A nanobody against an EfeO-type cupredoxin-like domain

The target is an EfeO-type cupredoxin-like domain-containing protein from Lactobacillales, and the sequence shown may be just one domain of it. Its site spans strands and neighboring loops, mixing acidic side chains with methionines and exposed backbone.

Target sequence: MNENKQTVNVTVAGGYQPSVIKLKQGVPAEINFKRINDQGCLDVVHSNELGFSEELPVNVTKTVQVPTDQAGEFGFSCGMDMFKGKVEVI

Starting nanobody: QVQLQESGGGLVQPGGSLRLSCIASGRTSDTIHMGWFRQVPGKERTFVSGIRWSDGSPYYVNSVKGRFTISRDRAKNTVYLQMNSLKPEDTAVYYCAALGRYSVEPYWGQGTQVTVSS

Here is the predicted structure of the unmutated complex.
Amino acid sequence: MNENKQTVNVTVAGGYQPSVIKLKQGVPAEINFKRINDQGCLDVVHSNELGFSEELPVNVTKTVQVPTDQAGEFGFSCGMDMFKGKVEVI
Amino acid sequence: QVQLQESGGGLVQPGGSLRLSCIASGRTSDTIHMGWFRQVPGKERTFVSGIRWSDGSPYYVNSVKGRFTISRDRAKNTVYLQMNSLKPEDTAVYYCAALGRYSVEPYWGQGTQVTVSS
Repeated sequence: MNENKQTVNVTVAGGYQPSVIKLKQGVPAEINFKRINDQGCLDVVHSNELGFSEELPVNVTKTVQVPTDQAGEFGFSCGMDMFKGKVEVI
Repeated sequence: QVQLQESGGGLVQPGGSLRLSCIASGRTSDTIHMGWFRQVPGKERTFVSGIRWSDGSPYYVNSVKGRFTISRDRAKNTVYLQMNSLKPEDTAVYYCAALGRYSVEPYWGQGTQVTVSS
């Protein structure tokens, strides 16, 4: 039971939905990515700032852990940075 | 681990064409995407076009759709960018990029200058 965990579901189809994710500082967080079509470089999601890189097979949920110890704005993107998203830690 | 060598840049008049090439060498077996970025002085590097290595599926930024065509030769580890109907706004240094399966960032070439001017 993870009552203090922040979980955000992101649909990956022609971009990220939602593309802006707001998280509370100091509360553990995760993002569930689910890619539902086969477009461009959306078969990979990565973030140098947040420290993850994941392949996203179609219709498979992939979960990344998101650090929340620092407030700020942190980007993520598809493999060739065509589509972008953002995490805001407040 | 991956070395990228661009060629084909140059000076061309508006409405003209150029064909860029990029050959990859080194540890290329993990490559999943290749493509092109461009950079204008004082601005960050921006995506132009990419191709998924496994099936050759191309994708483009909207401003170049219908004018630029990306293609690949798997046997030569080479990606091409055919640039038609060039505009002064296309003036930039063009960088080849290769994304490995386990990489957080692409590998980059040294860049080739494209100048579109009367």

Residues are numbered sequentially along each chain, without an antibody numbering scheme. All structures and binding effects here come from computation, and none has been measured.

At the start, the target's loop residues Asp38, Gly40, Cys41, Asp43, Met80 and Met82 meet the binder's CDR1, CDR2 and framework. CDR3 reaches the target's His46, Asn48, Glu55 and Gly79. Each trial makes one or more swaps in the incumbent, the best design so far, and is judged against it.

The first trial is R52E, in CDR2, and the predicted effect is strongly negative. The binder's Arg52 forms salt bridges with the target's Asp38 and Asp43 and hydrogen bonds to the backbone of Gly40. With glutamate, the model finds no reliable placement for the binder, probably because an acid now faces acids. Arginine stays.

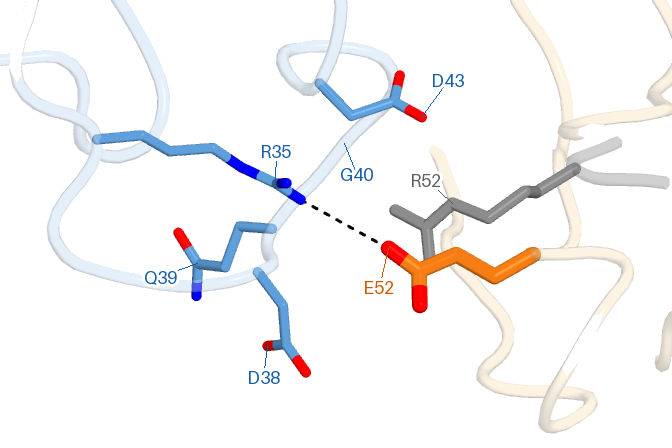
R52E beside the target's Asp38, Gly40 and Asp43, with the old side chain gray, the new one orange and target residues blue. Here and below, any dashes link polar atoms that lie close in one sampled model; the description keeps to bonds found in a majority of the models.

With I32L/S103A, the nanobody is more likely to bind, by the model. In CDR1, Ile32 only grazes the target's Val44, whereas Leu32 rests against the target's Glu55. In CDR3, Ser103 lightly touches the target's His46 and Ser53, whereas Ala103 makes a backbone hydrogen bond to Ser53. Either swap could account for the gain, and both enter the incumbent.

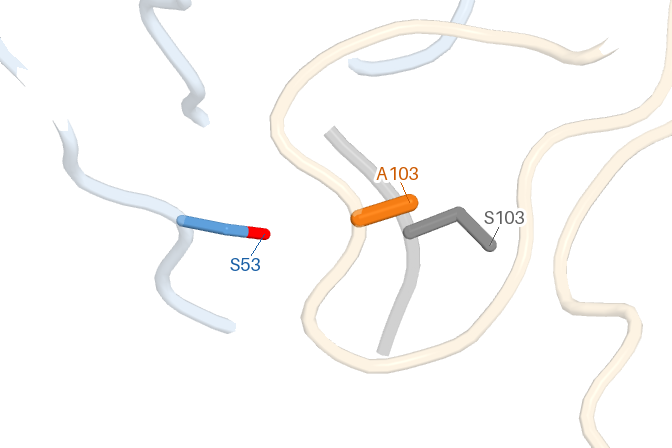
S103A beside the target's Ser53.

G35A, in CDR1, is computed to be highly unfavorable. The binder's Gly35 just brushes the target's Met80, and the alanine variant has no dependable pose. Even a methyl group may be too much here, whether it crowds the methionine or the nanobody's own neighboring side chains. Glycine is kept.

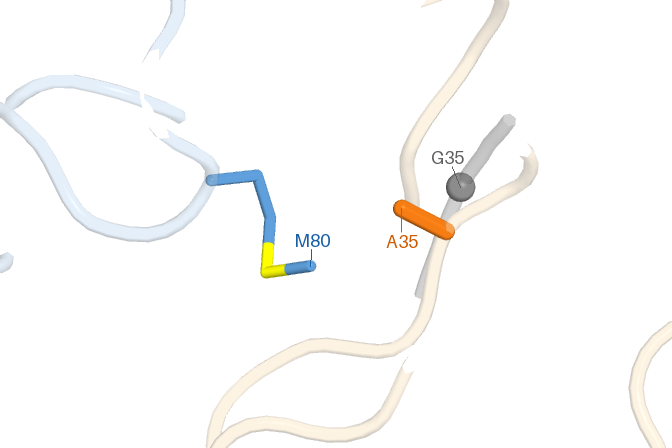
G35A near the target's Met80.

For Y59M, in CDR2, the predicted effect is negative. The binder's Tyr59 lies against the target's Gly40, Cys41 and Met80. Methionine still covers Gly40 and Cys41 but loses Met80, which suggests that a flexible chain spans this patch less well than a broad ring. The swap is dropped.

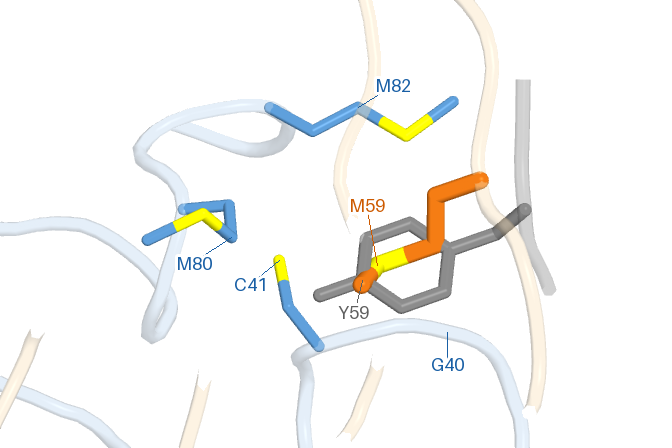
Y59M with the target's Gly40, Cys41, Met80 and Met82.

The combination L32F/Y59S/R101K/A103E is much less likely to bind, by the model. It alters the binder's Leu32 and Arg101, which respectively pack against and form a salt bridge with the target's Glu55. It also removes the ring at binder position 59 and places an acid where Ala103 bonds to the target's Ser53. No trustworthy pose emerges, no single swap can be blamed, and the incumbent stands.

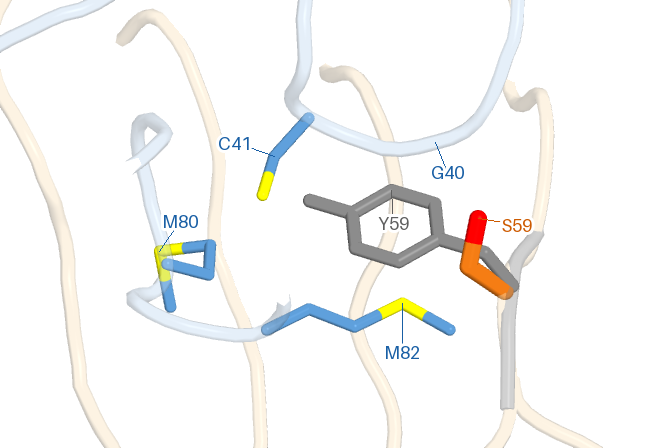
Y59S laid onto the incumbent's pose, near the target's Gly40, Cys41, Met80 and Met82.

V104T, in CDR3, is computed to be about neutral. The binder's Val104 makes a backbone hydrogen bond to the target's His46 and nestles against Asn48, Gly51 and Phe52. Threonine, similar in shape, keeps all this, touches the target's Ser47, and adds hydrogen bonds to Asn48, including one between backbones. The new bonds may only repay the cost of taking a hydroxyl out of water. The incumbent retains valine.

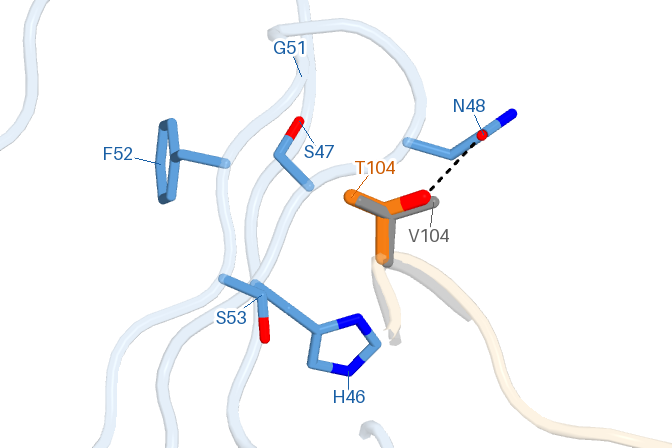
V104T among the target's His46, Ser47, Asn48, Gly51 and Phe52.

H33R, in CDR1, has a large negative predicted effect. The binder's His33 sits against the target's Cys41 and Met80 and hydrogen bonds to Asp43. Arginine might seem a natural partner for that aspartate, yet the model cannot settle on a pose. The position probably needs the fit of a compact ring more than added positive charge, and histidine remains.

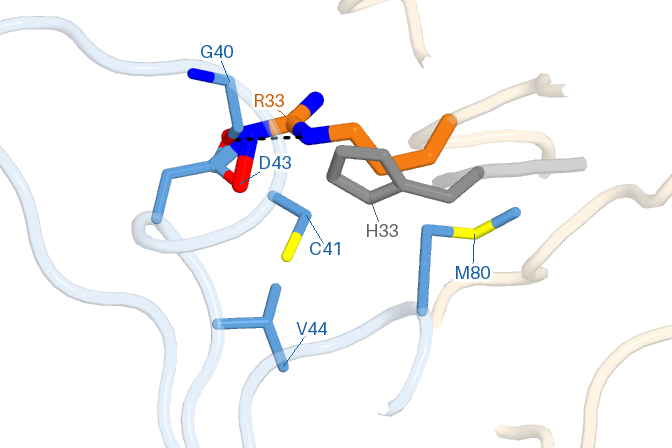
H33R near the target's Cys41, Asp43 and Met80.

Y59H makes the nanobody far less likely to bind, by the model. The tyrosine's packing on the target's Gly40, Cys41 and Met80 gives way to an uncertain pose. A ring alone is evidently insufficient, perhaps because histidine is smaller and more polar than this patch prefers. Tyrosine stays.

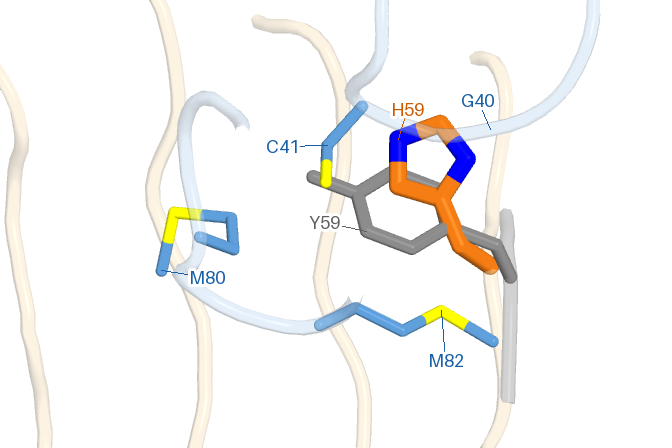
Y59H with the target's Gly40, Cys41, Met80 and Met82.

Together, G35L/R52H/Y59L/A103Y are computed to be very unfavorable. The set adds bulk at the binder's Gly35 and Ala103, trades away the arginine that pairs with the target's Asp38 and Asp43, and replaces Tyr59. No credible pose results. Since alanine alone is poorly tolerated at binder position 35, leucine there may be enough to explain this, but the trial cannot separate the causes. None is kept.

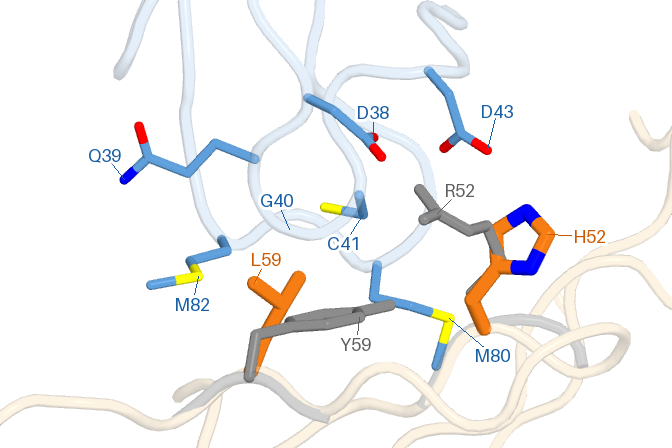
Y59L and R52H laid onto the incumbent's pose, near the target's Asp38, Gly40, Cys41, Asp43 and Met80.

The predicted effect of Y59F/V104G is negative. The binder's Phe59 holds on to the target's Cys41 but loses Gly40 and Met80. Gly104 keeps the backbone bond to the target's His46 but gives up the packing on Asn48, Gly51 and Phe52. The binder's Phe37 also leaves the target's Asp81, and Ala103 loses its bond to the target's Ser53. Both swaps thin the interface, so either may be responsible, and both are discarded.

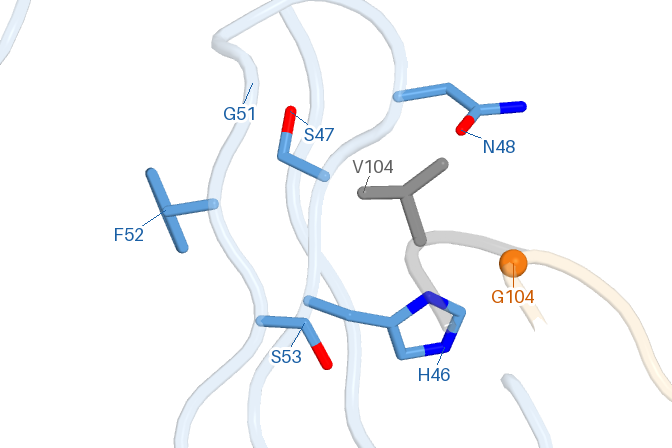
V104G among the target's His46, Asn48, Gly51 and Phe52.

P106L, in CDR3, is computed to be highly favorable. The binder's Pro106 scarcely reaches the target's His46, whereas leucine settles against the target's Met80 and Asp81. The binder's Ala103 gains a backbone hydrogen bond to His46, although Phe37 loses touch with Asp81. The longer nonpolar side chain plausibly fills space beside the methionine, and removing proline may also let the loop adjust. This variant becomes the incumbent.

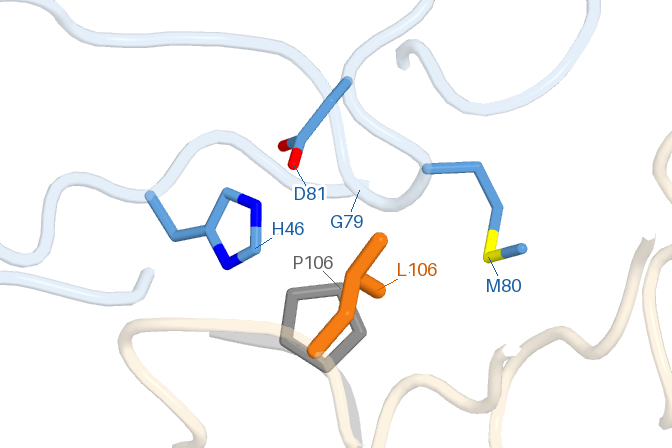
P106L near the target's His46, Gly79, Met80 and Asp81.

Y102G, also in CDR3, leaves the nanobody more likely to bind, by the model. Tyrosine and glycine alike make only glancing contact with the target's Ser53, so the contacts do not explain the gain. Glycine may allow an easier turn in the loop. The swap is carried forward.

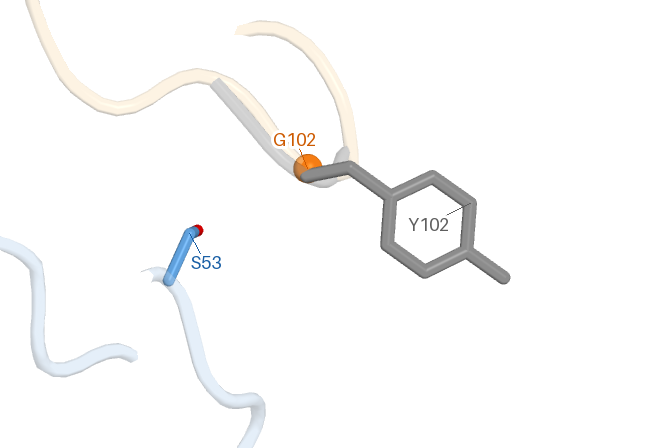
Y102G near the target's Ser53.

For V104S, the predicted effect is negative. Serine keeps the backbone bond to the target's His46 and still touches Asn48, and both it and the binder's Glu105 gain hydrogen bonds to that asparagine. However, valine's backbone-to-backbone bond with Asn48 disappears, as does its packing on the target's Phe52. Alongside the threonine result, this suggests that a branched shape matters more here than a hydroxyl. Serine is not adopted.

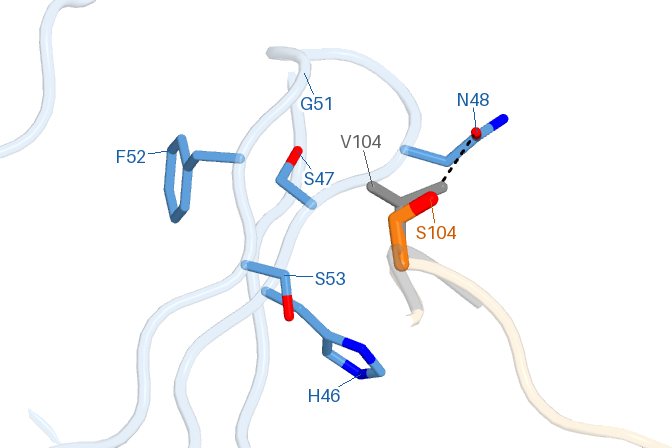
V104S among the target's His46, Asn48 and Phe52.

The CDR3 set A98V/L99I/G100A/V104T is computed to be favorable. Binder positions 98 and 100 have no lasting target contact before or after. Ile99 keeps leucine's contact with the target's Gly79 and exchanges Val44 for His46, while the binder's Leu32 picks up Val44. Thr104 preserves valine's contacts, adds a hydrogen bond to the target's Asn48 and reaches Gly51, though Ala103 loses its bond to His46. Threonine alone was neutral in an earlier incumbent, so the gain may come from the other swaps or from their combination. The whole set is kept.

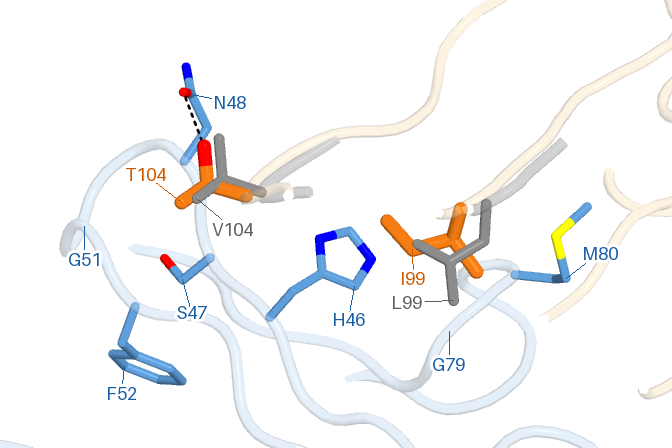
V104T and L99I near the target's His46, Asn48, Gly51, Phe52 and Gly79.

With R52K/Y59E/I99F/R101S, the predicted effect is strongly negative. The binder's Lys52 still pairs with the target's Asp43 but loses Asp38 and the Gly40 backbone. Glu59 bonds to that backbone and touches the target's Gly40 and Met82, but leaves Cys41 and Met80. Ser101 offers the target's Glu55 a hydrogen bond in place of a salt bridge and packing. Phe99 adds the target's Val44 as Leu32 loses it. Thr104 slips off the target's Gly51 and Phe52, while Leu106 gains Asp81. Weaker charge pairing and lost packing probably both contribute, and the incumbent is unchanged.

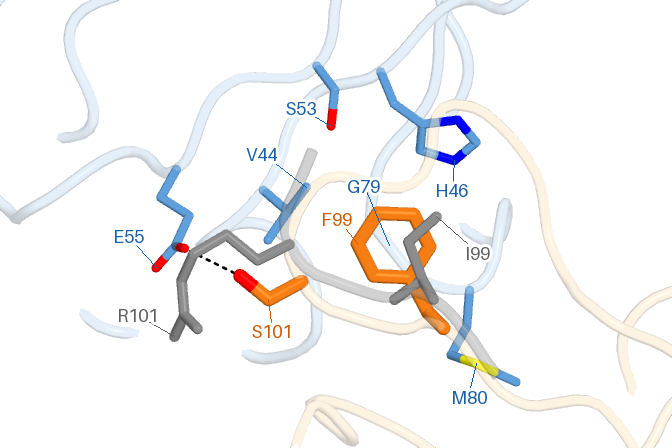
I99F and R101S near the target's Val44, His46, Glu55 and Gly79.

G35Y/Y59R is far less likely to bind, by the model. It puts a large ring where the binder's glycine skims the target's Met80, and a charged chain where tyrosine covers the target's Gly40, Cys41 and Met80. The pose becomes unreliable. Both positions have resisted single swaps, so either could be the cause, and neither swap is retained.

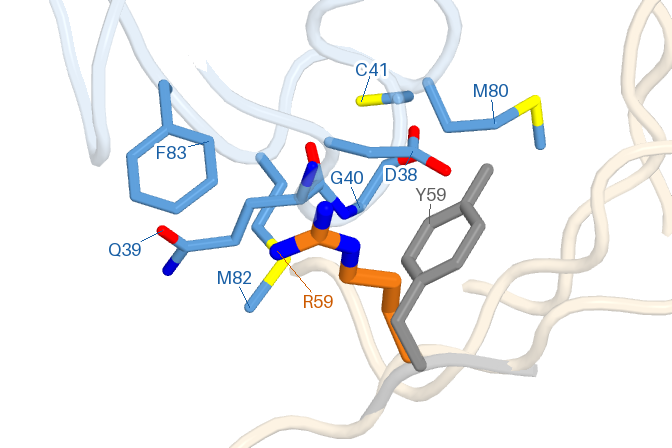
Y59R laid onto the incumbent's pose, near the target's Gly40, Cys41, Met80 and Met82.

The best design overall carries I32L/A98V/L99I/G100A/Y102G/S103A/V104T/P106L. Its interface is modelled with confidence, and it is predicted to be much more likely to bind than the starting nanobody.

Final sequence: QVQLQESGGGLVQPGGSLRLSCIASGRTSDTLHMGWFRQVPGKERTFVSGIRWSDGSPYYVNSVKGRFTISRDRAKNTVYLQMNSLKPEDTAVYYCAVIARGATELYWGQGTQVTVSS

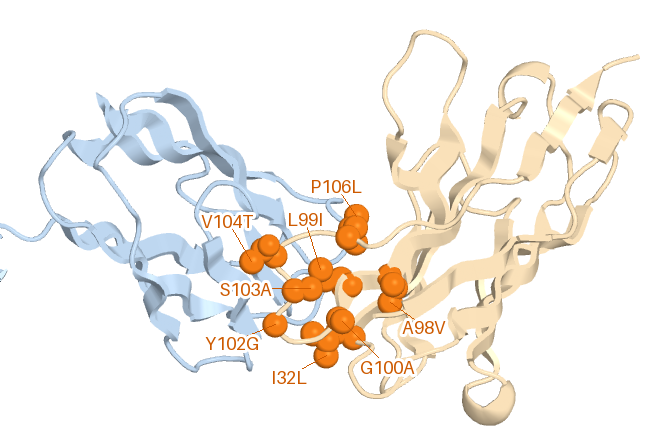
The final complex, with the target pale blue, the binder pale orange and the side chains that differ from the start as orange spheres.

Against this target, the predictions favor surrounding its Met80 with nonpolar and aromatic side chains: the binder's His33, framework Phe37 and Phe47, Tyr59 and Leu106. They favor glycine at binder position 35 and tyrosine at 59, where no replacement tried appears in an improved design. The target's acids are best met by arginine, at binder position 52 for Asp38 and Asp43 and at 101 for Glu55, although Arg101 is only ever replaced in combination.

Along the target's strands, the predictions favor a CDR3 that makes backbone hydrogen bonds to His46, Asn48 and Ser53, with small residues at binder positions 102 and 103 and a branched valine or threonine at 104. Aliphatic side chains at binder positions 32 and 99 complete the packing. The binder changes to avoid are an acid at 52, arginine at 33, any added bulk at 35, and trading away packing at 59 or 104 for a smaller or more polar side chain.